The target is a bacterial protein containing a DUF6998 domain. Its binding site combines short helices, strands and loops, which offer both side chains and exposed backbone.

Target sequence: MSASEAYRQYQEAVAACKCIFARGGNVTGDYGEHLVKQLYGGELLPNSHKSADVRLGDGTLLQVKTRVNKTQLGGIRSWDFDYLIGIQLNDDAEVMLAVRVPVDVCRQIAGYASHDNKFVIHLNGVLLKTPGVENVTEEFRQCNP

Starting binder, a three-helix miniprotein of 78 residues: MSEKQIKNMGIRASNYMEYKYEEDPELKDELSYKEIVEQIKMSLKATGIDPKTVKIDKKLARKVTKEMLAILKEDRDN

A model of the two together, with the target as the first chain:
Amino acid sequence: MSASEAYRQYQEAVAACKCIFARGGNVTGDYGEHLVKQLYGGELLPNSHKSADVRLGDGTLLQVKTRVNKTQLGGIRSWDFDYLIGIQLNDDAEVMLAVRVPVDVCRQIAGYASHDNKFVIHLNGVLLKTPGVENVTEEFRQCNP
Amino acid sequence: MSEKQIKNMGIRASNYMEYKYEEDPELKDELSYKEIVEQIKMSLKATGIDPKTVKIDKKLARKVTKEMLAILKEDRDN
Repeated sequence: MSASEAYRQYQEAVAACKCIFARGGNVTGDYGEHLVKQLYGGELLPNSHKSADVRLGDGTLLQVKTRVNKTQLGGIRSWDFDYLIGIQLNDDAEVMLAVRVPVDVCRQIAGYASHDNKFVIHLNGVLLKTPGVENVTEEFRQCNP
Repeated sequence: MSEKQIKNMGIRASNYMEYKYEEDPELKDELSYKEIVEQIKMSLKATGIDPKTVKIDKKLARKVTKEMLAILKEDRDN
């Protein structure tokens, strides 16, 4: 397969995602938000919102961070949410690990990257043992069509 | 500083160290004194403590580094 053929296949896949769930250029992030909506319901917030991606019916605000084959969450720039939902996918779009973390726990444990003025959290066993953190992997797996 | 505070500072530092690994996987498990101090300051701020009111010295930084390293080792062993 040539580079141009591979690039065309990529563009076709992106277009398909946009028809179903994607609303921007970050297909992975949009897929994670889709999974969150499937499990918890709610409404997607505008991309201009500082911190939250999903608002639930009771007003609860969720920030969603999704990675493929990686565990490092990043890009938290403000604390204007109630929970962080972190999702690790594999290459087959299967949920390998998902967590729900209250914002006050995020504020206690997030690493700080001063050059970028952002906070980062690592999806690992230490996080899972942190009081207040909920492992929601099985919930996402059961909900994932 | 309580054991819980030192532990949380170590977790915070470990999260930053893991962020650095994503940028450069060949880095050693170490943060500079300045980097550890930044994580300590942010941890203090997160609990409502003005960092200027706390003596942040090499002894405290070594305690936090030790906690960070223990966390990184535990994560790899599991």

On the target, a helix bearing Arg107 to Ile109 leads into strands carrying Tyr112, Phe119 and Val120. A loop through His122 and Asn124 then reaches a helix bearing Val126 and Lys129. Every structure and binding outcome here is predicted from a model, not measured. Each round changes the binder and is compared with the working design, the best so far.

Round 1 makes N15R and D75A. Binder Asn15, in helix 1, hydrogen-bonds to the target backbone at Ile109 and His122 and touches Ile121. Binder Asp75, in helix 3, rests against target Asn124. The complex bearing these changes is predicted to be far looser, and they are dropped. No reliable pose emerges. A long arginine may not fit where a small amide reached the backbone, but the two changes cannot be separated.

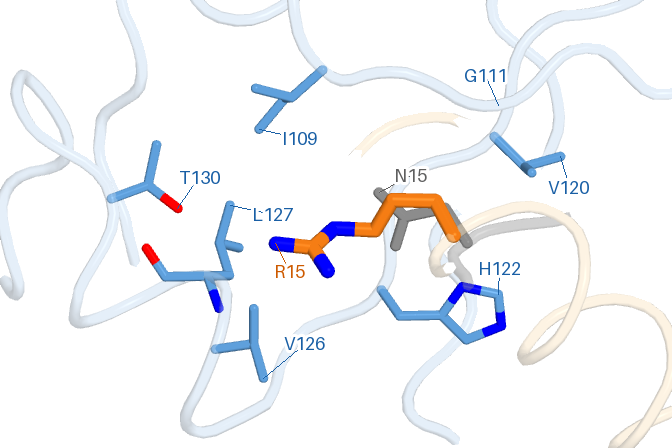
N15R is shown near target Ile109, His122 and Val126, with the old side chain gray, the new one orange and target residues blue. Here and below, any dashes link polar atoms that lie close in one sampled model; the text goes by what most predictions agree on, which may be fewer bonds.

Round 2 makes Y19Q and Q39E. Binder Tyr19, in helix 1, lies against target Gln72, Ala113, Lys118 and Val120 and hydrogen-bonds to Asp116. Binder Gln39, in helix 2, touches target Tyr112 and bonds to its backbone. Owing to this pair, the complex is expected to weaken greatly, so neither is kept. Again the binder cannot be placed with confidence. Possible reasons are that glutamine lacks the ring's broad surface and glutamate cannot donate an amide's hydrogen bond.

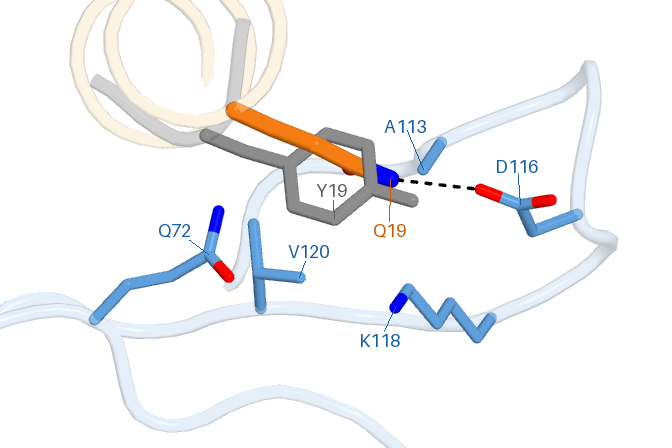
Y19Q is shown with target Gln72, Ala113, Asp116, Lys118 and Val120.

Round 3 makes E22D and D75N. Binder Glu22, in helix 1, forms a salt bridge with target Arg67, while binder Asp75 touches target Asn124. For this pair, predicted binding is higher, and both enter the working design. Asp22 trades the salt bridge for hydrogen bonds to target Gln72 and His122. Asn75 touches target Asn124 and Val126 and bonds to the backbone of Gly125 and Val126. A neutral amide, able to donate and accept, plausibly suits this backbone, though either change could contribute.

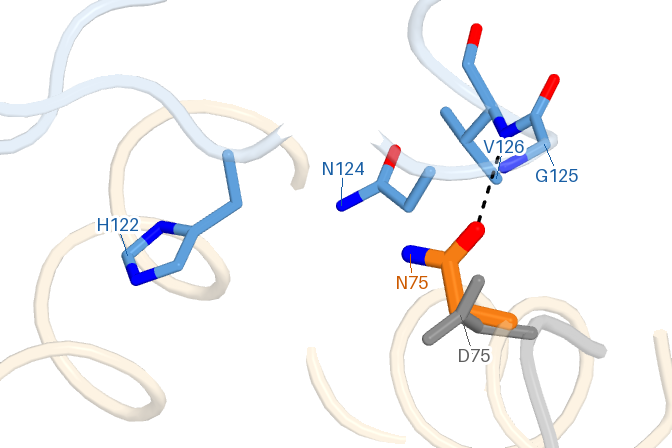
D75N is shown with target Asn124, Gly125 and Val126.

Round 4 makes E18A and N75D. Binder Glu18, in helix 1, leans on target His122, and binder Asn75 holds the backbone bonds just described. The resulting complex is predicted to be looser, so the working design stands. Ala18 still touches target His122. Asp75 bonds to target Asn124 but loses the backbone bonds, a likely cost. Binder Asp22 also swaps its hydrogen bonds for salt bridges to target Arg67 and Lys70, which apparently do not compensate.

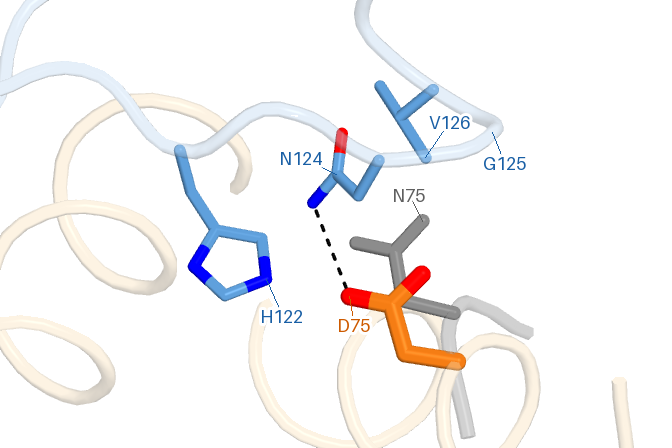
N75D is shown beside target Asn124, Gly125 and Val126.

Round 5 makes E38N and Q39Y in helix 2. Both old residues touch target Tyr112, with binder Gln39 bonding to its backbone and binder Glu38 to target Ser114. Owing to these changes, the modelled complex weakens greatly, and they are set aside. Asn38 has no lasting contact, and Tyr39 only grazes target Ala110, Gly111 and Tyr112. Binder Met42 also leaves target Phe119, suggesting that the original polar pair helps seat this helix.

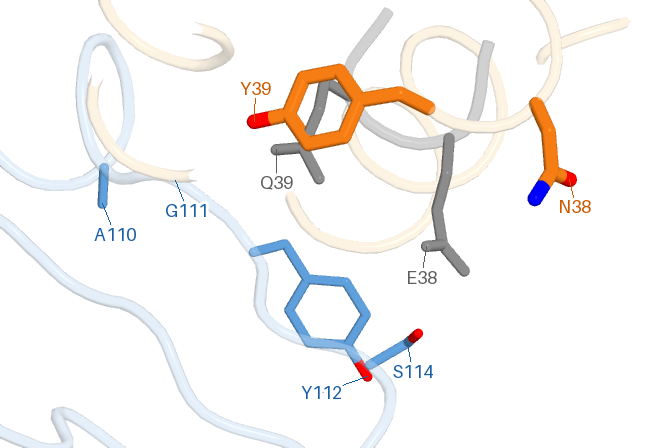
Q39Y and E38N are shown with target Ala110, Gly111, Tyr112 and Ser114.

Round 6 makes R12Y and Q39I. Binder Arg12, in helix 1, bonds to the target backbone at Arg107, Gln108 and Ala110 and lies against Ile109 and Ala110. Binder Gln39 bonds to the backbone of target Tyr112. For this pair, predicted binding is far lower, and neither is kept. The pose is too uncertain to read. Arginine is well suited to capping the carbonyls at a helix end, which tyrosine probably cannot match, and isoleucine offers no side-chain hydrogen bond.

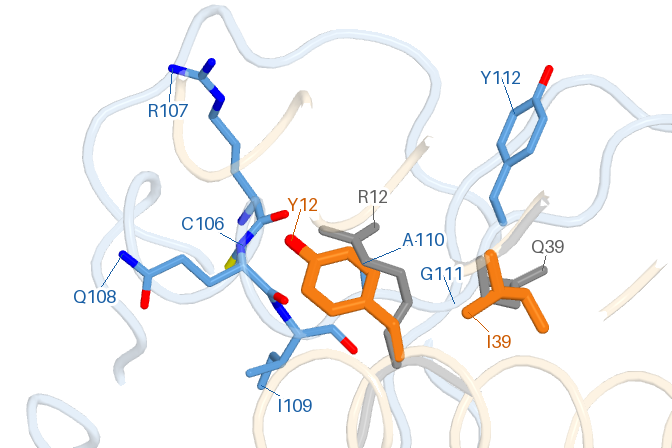
R12Y and Q39I are laid onto the earlier design's pose, beside target Cys106 through Tyr112.

Round 7 makes E18L and M42E. Binder Glu18 touches target His122, and binder Met42, in helix 2, lies against target Tyr112 and Phe119. The complex bearing them is predicted to be about as tight as before, so the working design stays. Both new residues keep those partners, although a few contacts elsewhere lapse. The methylenes of glutamate may provide packing much like that of a nonpolar chain, or opposing effects may cancel.

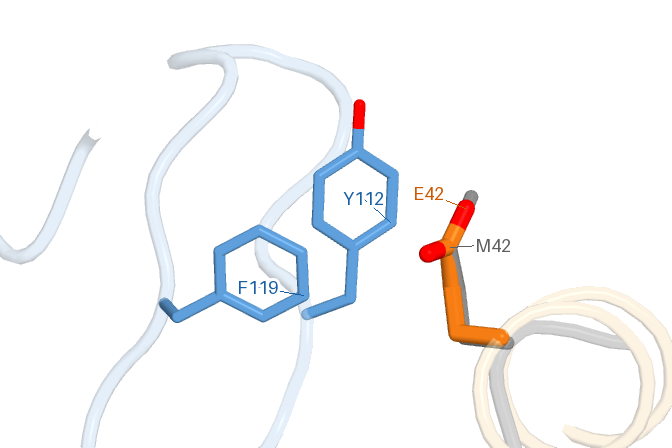
M42E is shown with target Tyr112 and Phe119.

Round 8 makes D22E and N78S. Binder Asp22 bonds to target Gln72 and His122, while the binder's terminal Asn78 has no stable partner. With these changes, the modelled complex holds about as before, and they are not adopted. Glu22 keeps a bond to target Gln72 but not His122, and Ser78 just brushes target Gly125. Either acid seems acceptable at position 22, which hints that Asn75 mattered more in round 3.

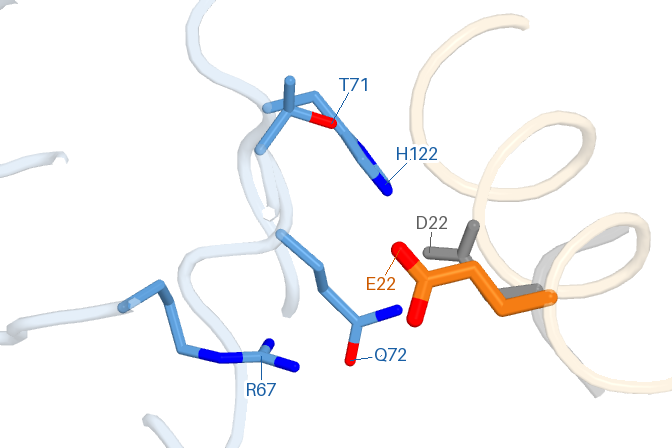
D22E is shown with target Arg67, Thr71, Gln72 and His122.

Round 9 makes E18M and Y19R. Binder Glu18 touches target His122, while binder Tyr19 covers target Ala113, Lys118 and Val120 and bonds to Asp116. For this pair, computed binding is far lower, and both are dropped. Met18 retains its contact. Arg19 gains a salt bridge to target Asp116 but brings its positive charge near Lys118, and binder Asn75 loses its backbone bonds. Repulsion and the missing ring may outweigh the new ion pair.

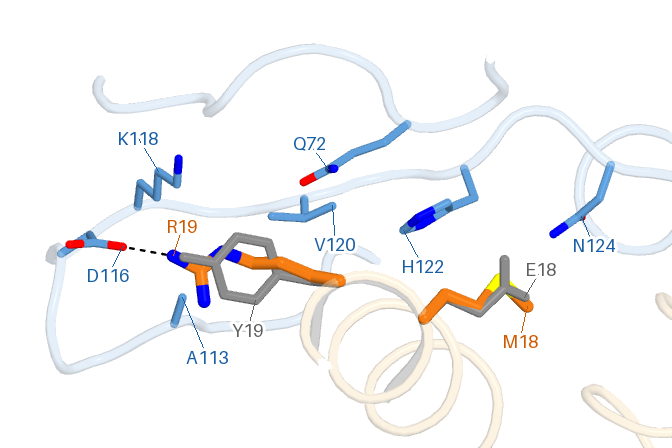
Y19R and E18M are shown with target Asp116, Lys118, Val120 and His122.

Round 10 makes Y19L and N75Y, replacing the binder ring that reaches target Asp116 and the amide that bonds to target Gly125 and Val126. The complex is predicted to be far looser, so the working design is retained. Leu19 touches only target Val120, and Tyr75 only target Asn124. Both positions lose their hydrogen bonds, and hydrophobic surface seems a poor substitute.

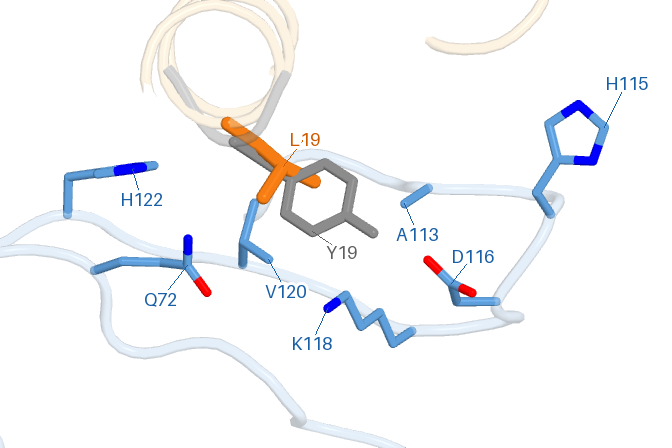
Y19L is shown with target Ala113, Asp116, Lys118 and Val120.

Round 11 makes A46Y and I71A. Binder Ala46, in helix 2, touches target Arg107, and binder Ile71, in helix 3, rests on target Val126. Owing to this pair, the complex is expected to strengthen, and both join the working design. Tyr46 lies against target Trp79 and Phe119, while Ala71 scarcely reaches target Val126. Binder Asn8 and Thr47 also gain contact with target Gln108. The aromatic packing is a plausible source of the gain, although A46Y is not tested alone.

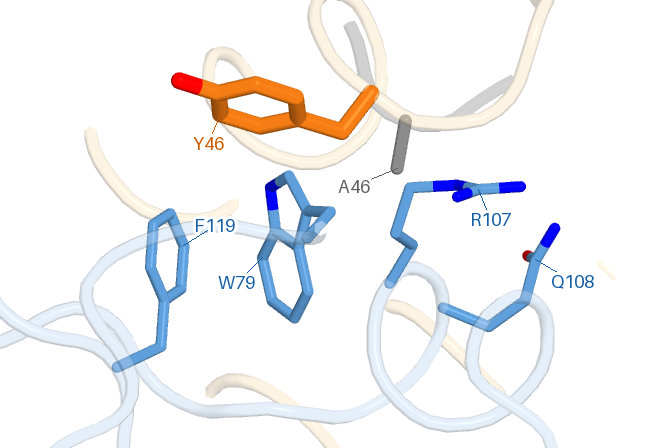
A46Y is shown with target Trp79, Arg107, Gln108 and Phe119.

Round 12 makes M42E and N75L. Binder Met42 meets target Tyr112 and Phe119, and binder Asn75 bonds to the target backbone. For these changes, predicted binding is lower, and neither is kept. Leu75 still touches target Asn124 and Val126 but cannot make the bonds. Glu42 keeps both aromatic partners, yet binder Tyr46 loses target Phe119. Since M42E appeared tolerable in round 7, the missing amide is the likelier cause, though glutamate may cost more beside Tyr46.

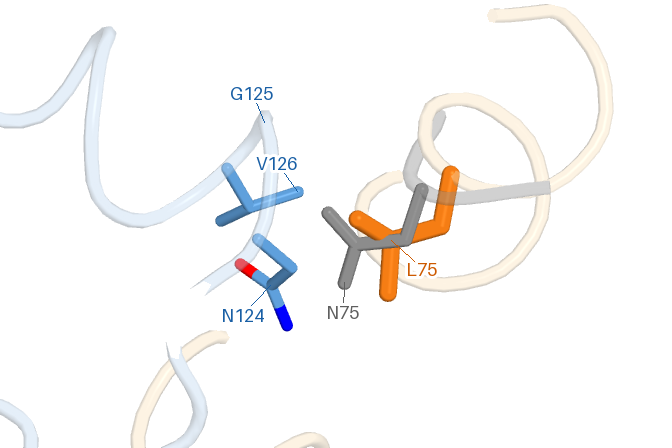
N75L is shown with target Asn124, Gly125 and Val126.

Round 13 makes Y19E and Y46A. Binder Tyr19 covers the target patch around Val120, and binder Tyr46 meets target Trp79 and Phe119. The complex bearing these changes is predicted to be far looser, so both tyrosines stay. Glu19 forms a salt bridge to target Lys118, touches Val120 and bonds to Gln72, with a backbone hydrogen bond involving target His122. Ala46 returns to target Arg107. The new polar contacts apparently cannot repay the loss of both rings.

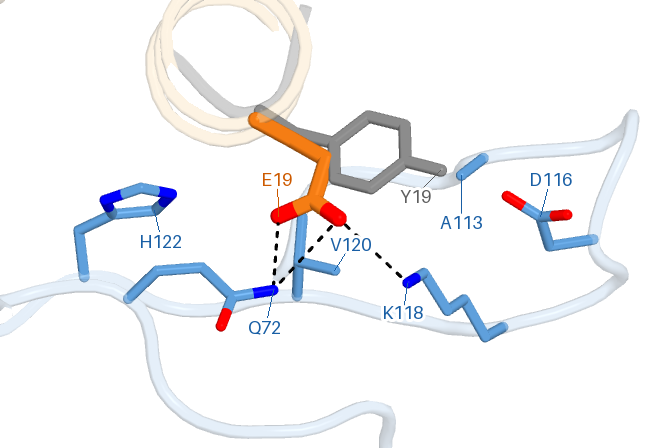
Y19E is shown with target Gln72, Asp116, Lys118, Val120 and His122.

Round 14 makes N8Q and N75Y. Binder Asn8, in helix 1, touches target Gln108 and Ile109, and binder Asn75 bonds to target Gly125 and Val126. Owing to this pair, the modelled complex weakens greatly, and it is discarded. Gln8 gains a bond to target Gln108 but leaves Ile109. Tyr75 again touches only target Asn124, suggesting that a bulky ring fits poorly against this backbone.

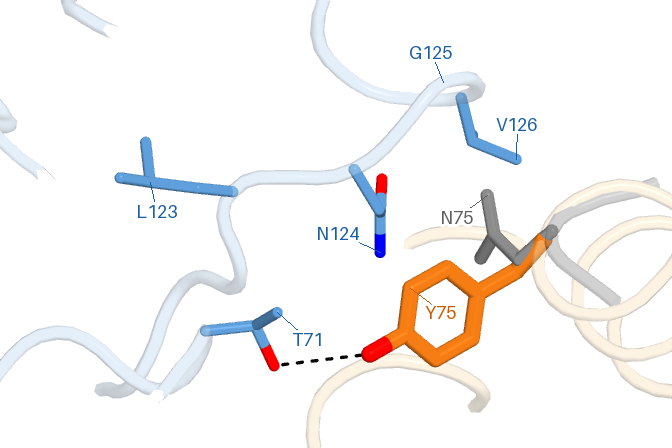
N75Y is shown with target Leu123, Asn124, Gly125 and Val126.

Round 15 makes R12K and M42Y. Binder Arg12 bonds to the target backbone at Arg107, Gln108 and Ala110, and binder Met42 touches target Tyr112 and Phe119. For this pair, expected binding is lower, so the working design stands. Tyr42 keeps both partners, while Lys12 loses the bond to target Gln108. Lysine's single amine probably spans less backbone than arginine's forked tip. Crowding by Tyr42 is also possible, since binder Glu38 leaves target Tyr112.

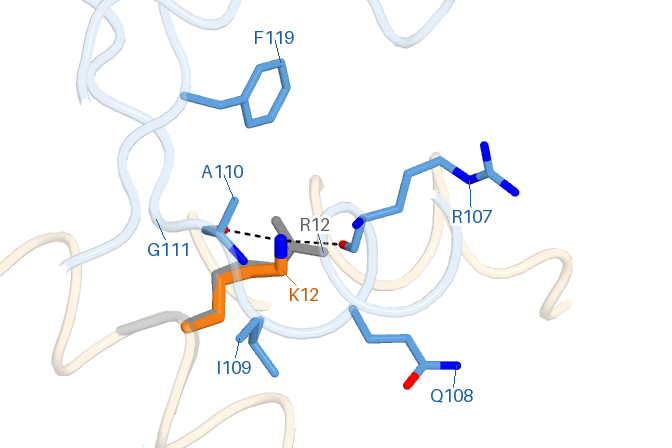
R12K is shown with target Arg107, Gln108, Ile109 and Ala110.

Round 16 makes N8V and E18V. Binder Asn8 touches target Gln108 and Ile109, while binder Glu18 touches target His122 and, in this working design, bonds to Asn124. The complex is predicted to be looser, and neither change is kept. Val8 retains only target Gln108 and Val18 only target His122, to which binder Asp22 no longer bonds. Valine's short reach and modest helix preference could both contribute.

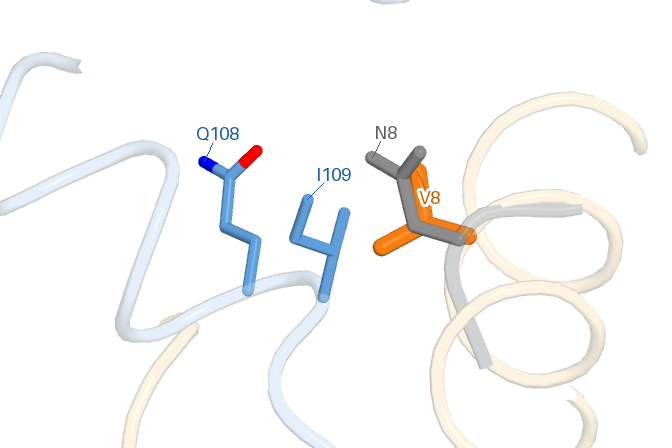
N8V is shown with target Gln108 and Ile109.

The best design overall comes from round 11. It carries E22D, A46Y, I71A and D75N, and is predicted to bind far better than the start, with a confidently modelled interface.

Final sequence: MSEKQIKNMGIRASNYMEYKYDEDPELKDELSYKEIVEQIKMSLKYTGIDPKTVKIDKKLARKVTKEMLAALKENRDN

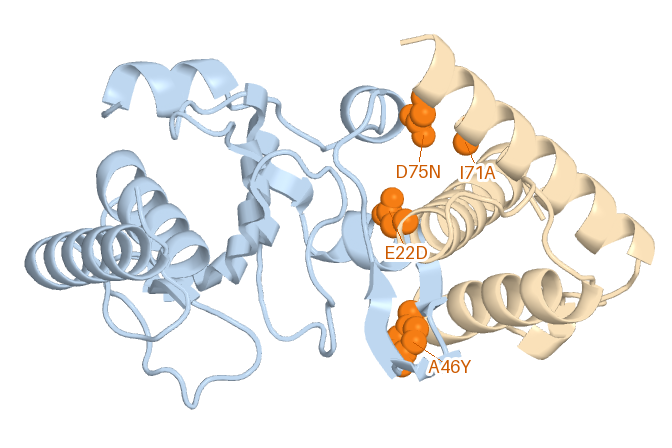
The whole final complex is shown with the target pale blue, the binder pale orange and side chains that differ from the start as orange spheres.

Because changes come in pairs, preferences at single positions remain inferences. The predictions favor binder side chains that hydrogen-bond to the target's exposed backbone: arginine at 12, asparagine at 15 and 75, and glutamine at 39, supported by glutamate at 38 reaching target Ser114. They also favor tyrosine at 19, covering target Ala113, Lys118 and Val120 while bonding to Asp116, and tyrosine at 46 against target Trp79 and Phe119. There appears to be more freedom at binder position 22, which takes either acid, and at 18 and 42, where fairly long side chains preserve the packing. The predictions disfavor trading the backbone-binding amides for bulky, nonpolar or acidic residues, and giving up the ring of binder Tyr19, even for a new salt bridge.